Antibody variants against a TfoX N-terminal domain-containing protein

A proline set in a strand, between an arginine and a methionine, is the most distinctive residue of the site on this target, a TfoX N-terminal domain-containing protein.

Target sequence: MSMPRPDEEMKQFFAAVMPSDPHIHIRPMFGNLAGFINGNMFVGLYGQQIFIRLPEDERSRLVEQEGASLFSPMPGKPMKEYVTLPEQWRETPDTITTWIEQSLQWVSAMPEKIPAKKKPSTKKSKDV

Starting antibody Fv: VH: QVQLVQSGAEVKKPGASVKVSCKASGYTNKFYYMNWMRQAPGQGLEWMGWIFAYNSDTTYADKFQGRVTFTLDTSISTAYMELSRLRSDDTAVYYCARIDFGSKPDAYYWGQGTLVTVSS VL: DVVMTQSPLSLPVTLGQPASISCRSSQSLLHFFGPQTLHWYLQKPGQSPQLLIYLAFNRDSGVPDRFSGSGSGTDFTLKISRVEAEDVGVYYCMQNLDDRATFGQGTKLEIK

The two are predicted to dock like this:
Amino acid sequence: MSMPRPDEEMKQFFAAVMPSDPHIHIRPMFGNLAGFINGNMFVGLYGQQIFIRLPEDERSRLVEQEGASLFSPMPGKPMKEYVTLPEQWRETPDTITTWIEQSLQWVSAMPEKIPAKKKPSTKKSKDV
Amino acid sequence: QVQLVQSGAEVKKPGASVKVSCKASGYTNKFYYMNWMRQAPGQGLEWMGWIFAYNSDTTYADKFQGRVTFTLDTSISTAYMELSRLRSDDTAVYYCARIDFGSKPDAYYWGQGTLVTVSS
Amino acid sequence: DVVMTQSPLSLPVTLGQPASISCRSSQSLLHFFGPQTLHWYLQKPGQSPQLLIYLAFNRDSGVPDRFSGSGSGTDFTLKISRVEAEDVGVYYCMQNLDDRATFGQGTKLEIK
Repeated sequence: MSMPRPDEEMKQFFAAVMPSDPHIHIRPMFGNLAGFINGNMFVGLYGQQIFIRLPEDERSRLVEQEGASLFSPMPGKPMKEYVTLPEQWRETPDTITTWIEQSLQWVSAMPEKIPAKKKPSTKKSKDV
Repeated sequence: QVQLVQSGAEVKKPGASVKVSCKASGYTNKFYYMNWMRQAPGQGLEWMGWIFAYNSDTTYADKFQGRVTFTLDTSISTAYMELSRLRSDDTAVYYCARIDFGSKPDAYYWGQGTLVTVSS
Repeated sequence: DVVMTQSPLSLPVTLGQPASISCRSSQSLLHFFGPQTLHWYLQKPGQSPQLLIYLAFNRDSGVPDRFSGSGSGTDFTLKISRVEAEDVGVYYCMQNLDDRATFGQGTKLEIK
């Protein structure tokens, strides 16, 4: 099963619309890119699509009023809490940055995902 | 097509450090991460971690945390792995391996390996 | 970290006969984008590991069609339909579901 891949121009565009917060960690995922804050994913590039993580009320507004769609990398299985931003917003990149910042603010308040290495006092943990 | 060429074999004493280089040739971009693996004599492959070329973000396997450092010099397309406070059980062949962002998974292109021998 | 367990660790095979290598993971390797993040490598004597199968099912370029991969979730299998002399070496499964890779112990394939 082939997954979509961004071209070089789209990767550069994604980098340009990302907030400059030094706590954001961008990582590759199967030829695509994702952004993390405190170990939690909040934004990504999937082929030509930019997706973000948002609370339900903001997701509903974007889908119903702004032309966003549910983010569904597996057909028929949309990922909860995520939306794909409208393609036409590539013509207004500041709009994309603004919504990525909304996602960052919301996800930053979530509990940090703690690496498994923090349990040296007892037995090994099977955490990811 | 990317090819990875590593620096030559090294002999070190316990307590020293070693720095292995891995030079990429051919077309490359900054949207890749370089993995480092090692293989002790007669043993299996062991992942040491990676560095992401785009922002120099690093992840180290727990076993090597605090002893290993990955760096990049993008001007010469070269990645480096430095392992400090060497012990005799660090004797191994060290490999760099990266993916070329297209259609294939991580750890696709391997260097030829660098033998590091730690002996008193 | 995800633990990868291979069996058998030693696999003597008669030339021309089939071979099968099992790999089990301590957790599902299904990525939320859909792929099974399990790969198979062959290390021939004196060589770097070479990719055989990526994302559980896909042969790398130039890999003969006698090699096939199957499985999902936590259970994966590499099959060789007819073993040839050039297939001798150590086979490794490797997962990279998250940003931390782990390898199985290796299966040494020999012609008996």

All structures and binding outcomes here are computed predictions, and none comes from an assay. Numbering is sequential along each chain. Each variant is made from, and compared with, the working design, meaning the best so far.

Problem: After heavy-chain Y27L/F101L, is the binder predicted to attach better than before?

Solution: Yes, far better, and both changes are kept. The starting design cannot be placed reliably on the target, so its contacts are unknown. Heavy-chain L101 in CDR-H3 now just grazes target P28, while heavy-chain L27 in CDR-H1 makes no lasting contact. These contacts do not explain the gain, and neither change can be credited alone.

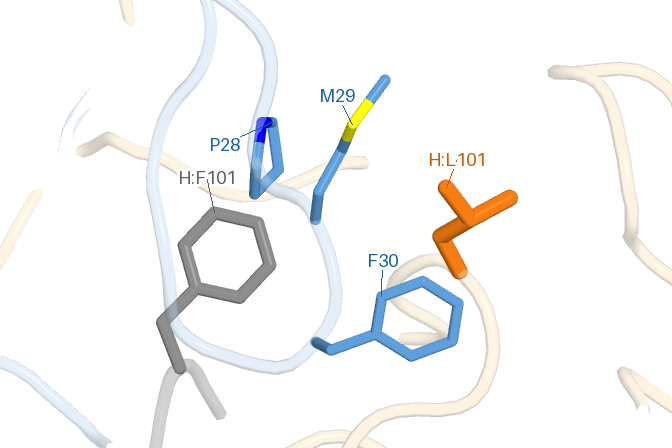
Heavy-chain F101L, earlier binder overlaid on the new pose, with the old side chain gray, the new one orange, and target P28, M29 and F30 blue. Here and below, any dashes link polar atoms that lie close in one sampled model; the discussion ignores those that don't recur across predictions.

Problem: Is the effect of heavy-chain N29S on predicted affinity positive, negative, or null?

Solution: Strongly positive, and serine joins the working design. Asparagine at this CDR-H1 position only brushes E8 on a target helix, whereas serine forms a hydrogen bond with it. The shorter side chain may place its donor better against the carboxylate in this setting.

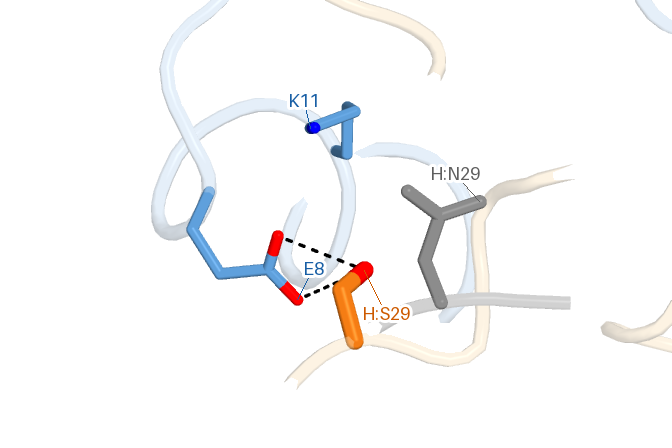
Heavy-chain N29S beside target E8 and K11.

Problem: Where does the heavy-chain F31D variant stand relative to the working design in predicted binding?

Solution: Far behind, so phenylalanine stays. Its ring in CDR-H1 rests against target E8, K11, Q12 and L33, while aspartate merely skims target P28. The binder shifts, and heavy-chain S29, F52 and Y54 lose contacts with target E8, L33 and A15, respectively. A small, charged group probably cannot replace a ring covering leucine and the carbon stems of polar side chains.

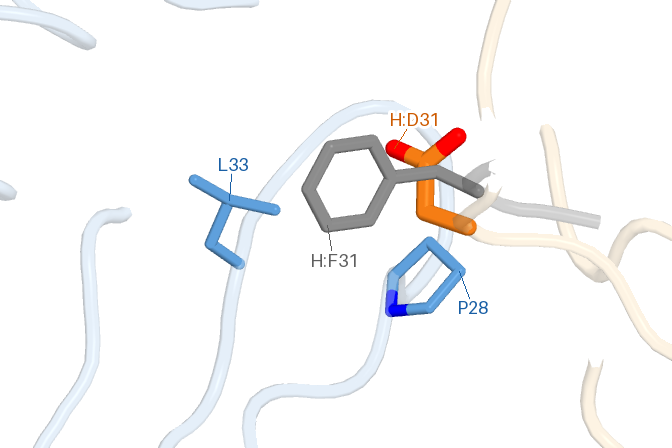
Heavy-chain F31D with target P28 and L33, earlier binder overlaid on the new pose.

Problem: Characterise the binding outcome of heavy-chain Y33V/light-chain F57S.

Solution: Improved binding is predicted, and both changes carry forward. Valine in CDR-H1 lies against target P28 as tyrosine does, so this contact needs no large ring. Neither residue at light-chain position 57 in CDR-L2 holds a target contact, and light-chain F33 leaves target N32. The contacts show neither why the pair helps nor which change matters.

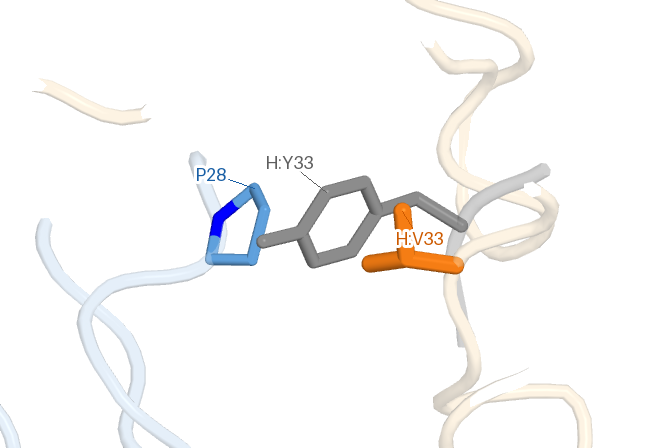
Heavy-chain Y33V beside target P28.

Problem: Is the heavy-chain L101F variant a weaker or stronger partner for the target?

Solution: Weaker, by prediction, so leucine stays. In the working design it now nestles against target P28, G31 and L33, with its backbone hydrogen-bonded to target K11. Phenylalanine keeps none of this, the pose moves, and heavy-chain G102 loses its backbone-to-backbone hydrogen bond with target G31. The larger ring plausibly keeps CDR-H3 from settling closely.

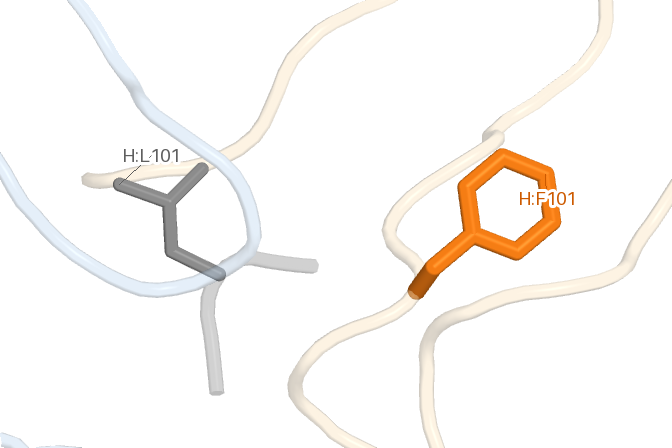
Heavy-chain L101F, earlier binder overlaid on the new pose.

Problem: After light-chain F33K, is the binder expected to attach better than before?

Solution: No, it is expected to attach less well, and the change is dropped. This CDR-L1 phenylalanine sits among target M3, M29, Y46, F51, F71 and P73. Lysine still lies along target M29, Y46 and P73 and adds hydrogen bonds, but gives up the rest of that hydrophobic pocket, which probably suits a ring better than a charge. Elsewhere, light-chain F32 leaves target M41, and target R5 gains a hydrogen bond but sits near the like charge of heavy-chain K104.

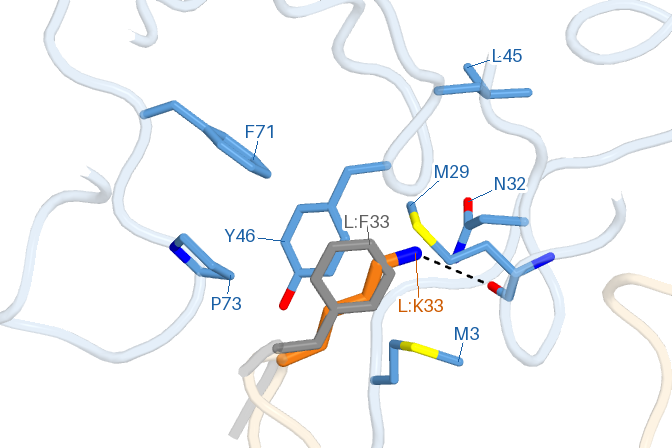
Light-chain F33K among target M3, M29, Y46, F71 and P73.

Problem: Is the effect of heavy-chain F52L/light-chain F33M on computed affinity positive, negative, or null?

Solution: Strongly negative, and neither change is kept. Heavy-chain F52 in CDR-H2 covers target R27, P28 and L33, whereas leucine meets only target I26. The light-chain methionine retains much of the pocket, trading target M3 and F51 for F30 and M79. The binder shifts, and heavy-chain N55 loses its hydrogen bond to the target I26 backbone. Losing either flat ring could be responsible.

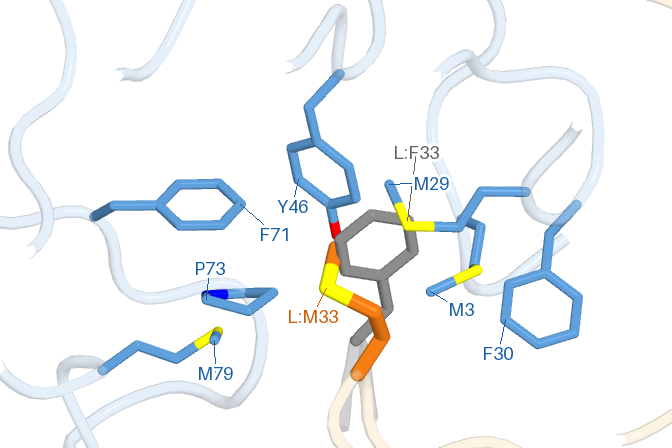
Light-chain F33M among target M3, M29, F30, Y46, F71, P73 and M79.

Problem: Where does heavy-chain F52Y/light-chain N96D stand against the working design in modelled binding?

Solution: Far behind, so both changes are discarded. Tyrosine holds target P28 and L33 but loses R27. In CDR-L3, asparagine leans on target F30, while aspartate finds no stable partner. The pose changes, and heavy-chain F31 and L101 both leave target L33. The added hydroxyl, the new charge near a nonpolar ring, or both may be at fault.

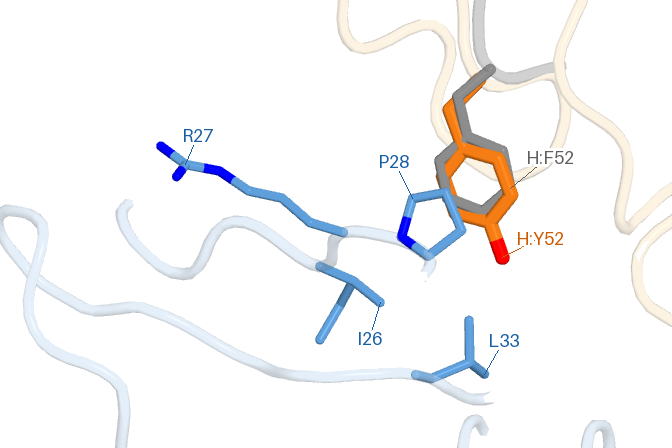
Heavy-chain F52Y with target I26, R27, P28 and L33.

Problem: Characterise the binding outcome of heavy-chain S29N/light-chain L30I.

Solution: Predicted binding is about unchanged, and the working design stands. Asparagine reduces the hydrogen bond with target E8 to a glancing touch. Light-chain position 30 in CDR-L1 has no persistent contact either way, and light-chain N96 leaves target F30. Given serine's earlier large advantage, the contacts do not explain this tie. Its value may depend on the surrounding sequence, or isoleucine may compensate.

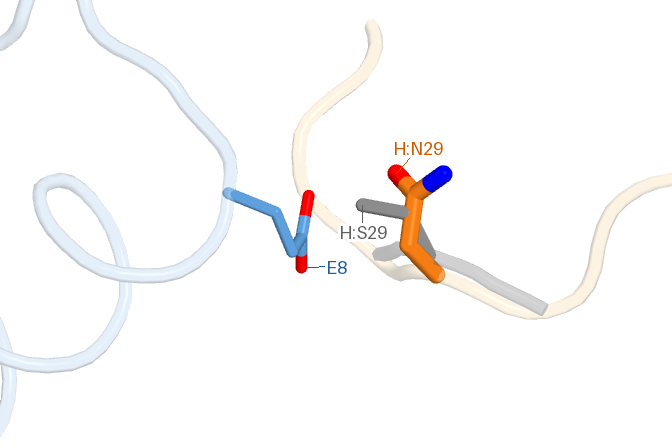
Heavy-chain S29N beside target E8.

Problem: Is the light-chain F32G/G34L variant a weaker or stronger partner for the target?

Solution: Weaker, it appears from the prediction, and it is set aside. Phenylalanine in CDR-L1 contacts target M29, M41 and M79, while its glycine replacement only grazes target M74. The new leucine reaches target M3 and F30, where the original glycine just brushes M74. However, the binder moves, and light-chain F33 loses target F51 and F71. Moving bulk along the loop probably spoils its fit against the methionines, though the two effects cannot be separated.

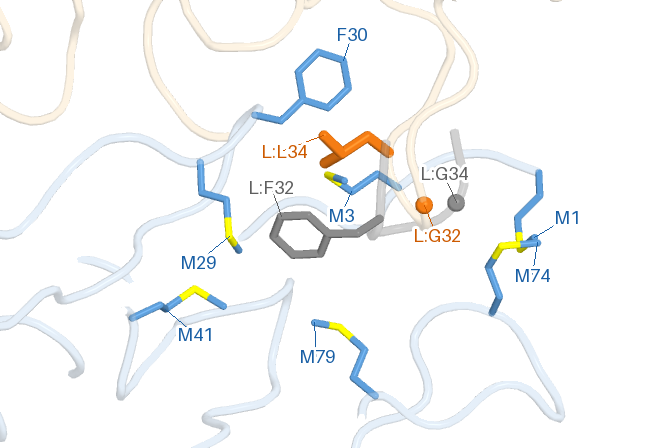
Light-chain F32G/G34L with target M3, M29, F30, M41, M74 and M79.

Problem: After heavy-chain Y54L/L101F, is the binder predicted to attach better than before?

Solution: No, far less well, and neither change is adopted. Tyrosine in CDR-H2 spans target A15 on the helix and I26 on the strand, but leucine scarcely reaches I26. Heavy-chain F101 keeps target K11, P28 and G31 yet loses L33, and the bond from heavy-chain G102 to target G31 disappears again. The drop exceeds that of heavy-chain L101F alone, suggesting that tyrosine's reach also matters.

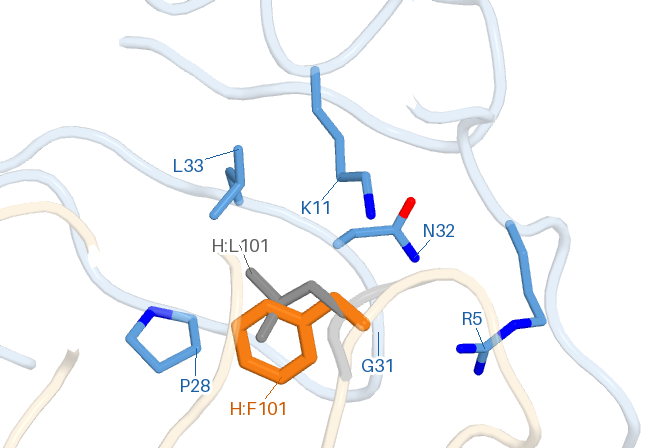
Heavy-chain L101F with target R5, K11, P28, G31, N32 and L33.

Problem: Is the effect of heavy-chain F52Y alone on predicted affinity positive, negative, or null?

Solution: Strongly negative, so phenylalanine remains. Tyrosine keeps target P28 and L33 and exchanges R27 for I26. Around it, heavy-chain F31, Y54 and L101 lose their packing with target L33, I26 and G31, respectively. One hydroxyl is thus enough for a large predicted loss, probably because this snug, largely nonpolar cluster cannot accommodate it.

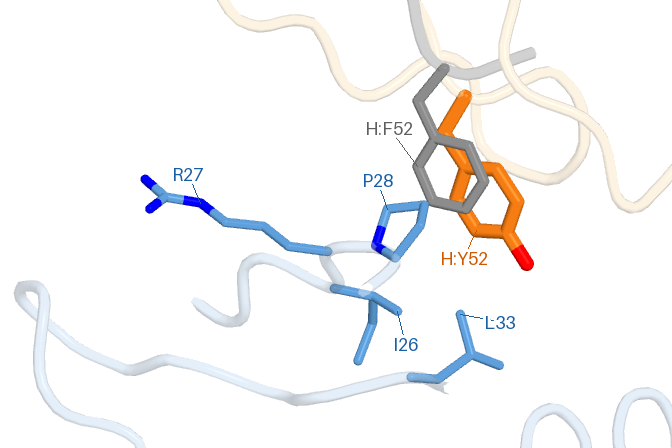
Heavy-chain F52Y beside target I26, R27, P28 and L33.

Problem: Where does heavy-chain D57E/L101F stand against the working design in computed binding?

Solution: Behind, and it is not carried forward. Glutamate in CDR-H2 preserves aspartate's hydrogen bond to target H25 and also lies against that residue. Phenylalanine swaps leucine's close packing for faint contact with target F30 and G31, as the pose shifts and heavy-chain G102 loses its bond to target G31. This resembles heavy-chain L101F alone, so glutamate shows no clear effect.

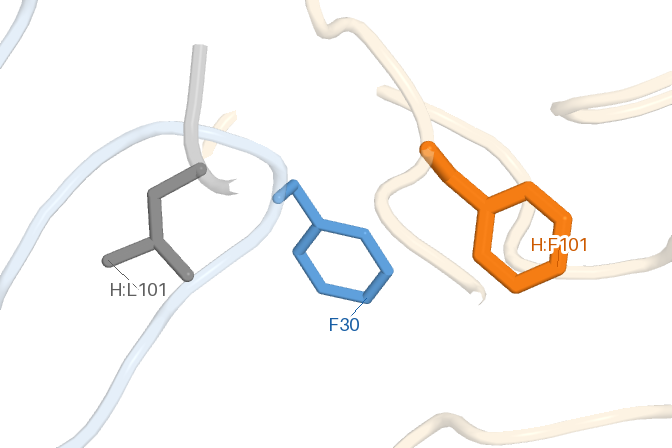
Heavy-chain L101F with target F30, earlier binder overlaid on the new pose.

Problem: Characterise the binding outcome of heavy-chain L101F/light-chain L30W.

Solution: Impaired binding is predicted, and the working design is retained. Tryptophan in CDR-L1 reaches target M74, which leucine there does not. Heavy-chain F101 only skims target F30, abandoning K11, P28, G31 and L33. Heavy-chain D100 gains a hydrogen bond to the target G31 backbone, but heavy-chain G102 loses its own. The added contacts apparently cannot offset the poorer CDR-H3 fit.

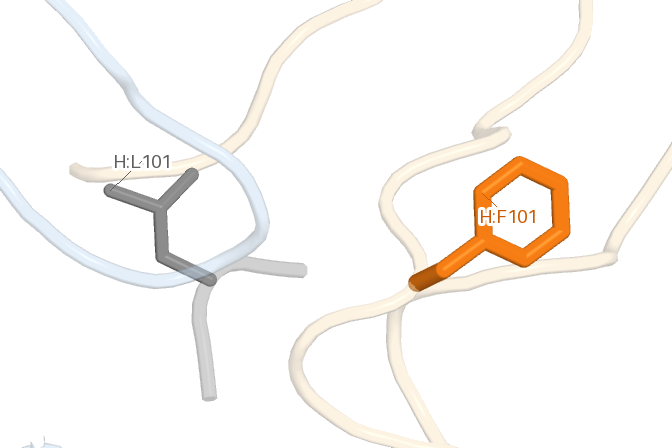
A close view of heavy-chain L101F.

The best design overall carries heavy-chain Y27L/N29S/Y33V/F101L and light-chain F57S. It has a confidently modelled interface and is predicted to bind far better than the start.

Final sequence: VH: QVQLVQSGAEVKKPGASVKVSCKASGLTSKFYVMNWMRQAPGQGLEWMGWIFAYNSDTTYADKFQGRVTFTLDTSISTAYMELSRLRSDDTAVYYCARIDLGSKPDAYYWGQGTLVTVSS VL: DVVMTQSPLSLPVTLGQPASISCRSSQSLLHFFGPQTLHWYLQKPGQSPQLLIYLASNRDSGVPDRFSGSGSGTDFTLKISRVEAEDVGVYYCMQNLDDRATFGQGTKLEIK

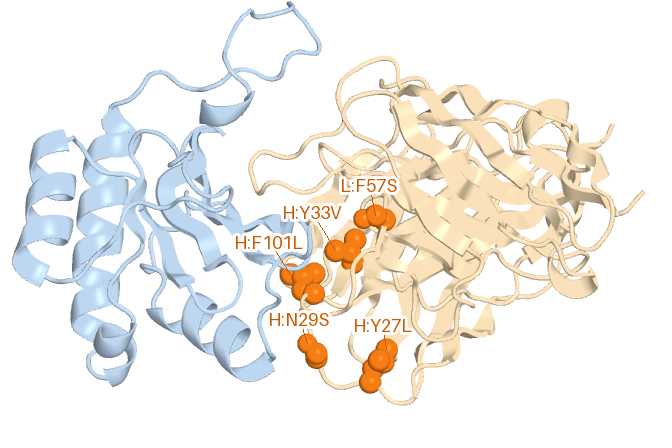
The final complex, target pale blue and binder pale orange, with side chains that differ from the start as orange spheres.

The predictions favor close nonpolar packing around target P28 and L33, supplied by heavy-chain F31, V33, W50, F52 and L101. Heavy-chain position 101 does better with leucine than phenylalanine, probably by letting heavy-chain G102 pair with the target backbone. Heavy-chain Y54 bridges helix and strand, while light-chain F32 and F33 set aromatic rings against the methionine-rich patch around target M29.

At the rim, the favored design uses short polar side chains: heavy-chain S29, N55 and D57 hydrogen-bond to target E8, I26 and H25, and light-chain D99 forms a salt bridge with target R27. Of these, only serine is tested alone, and its benefit may depend on context.

The predictions argue against aspartate at heavy-chain 31, lysine at light-chain 33, tyrosine at heavy-chain 52 and phenylalanine at heavy-chain 101. They favor preserving the fit of both hydrophobic clusters over adding contacts at their expense.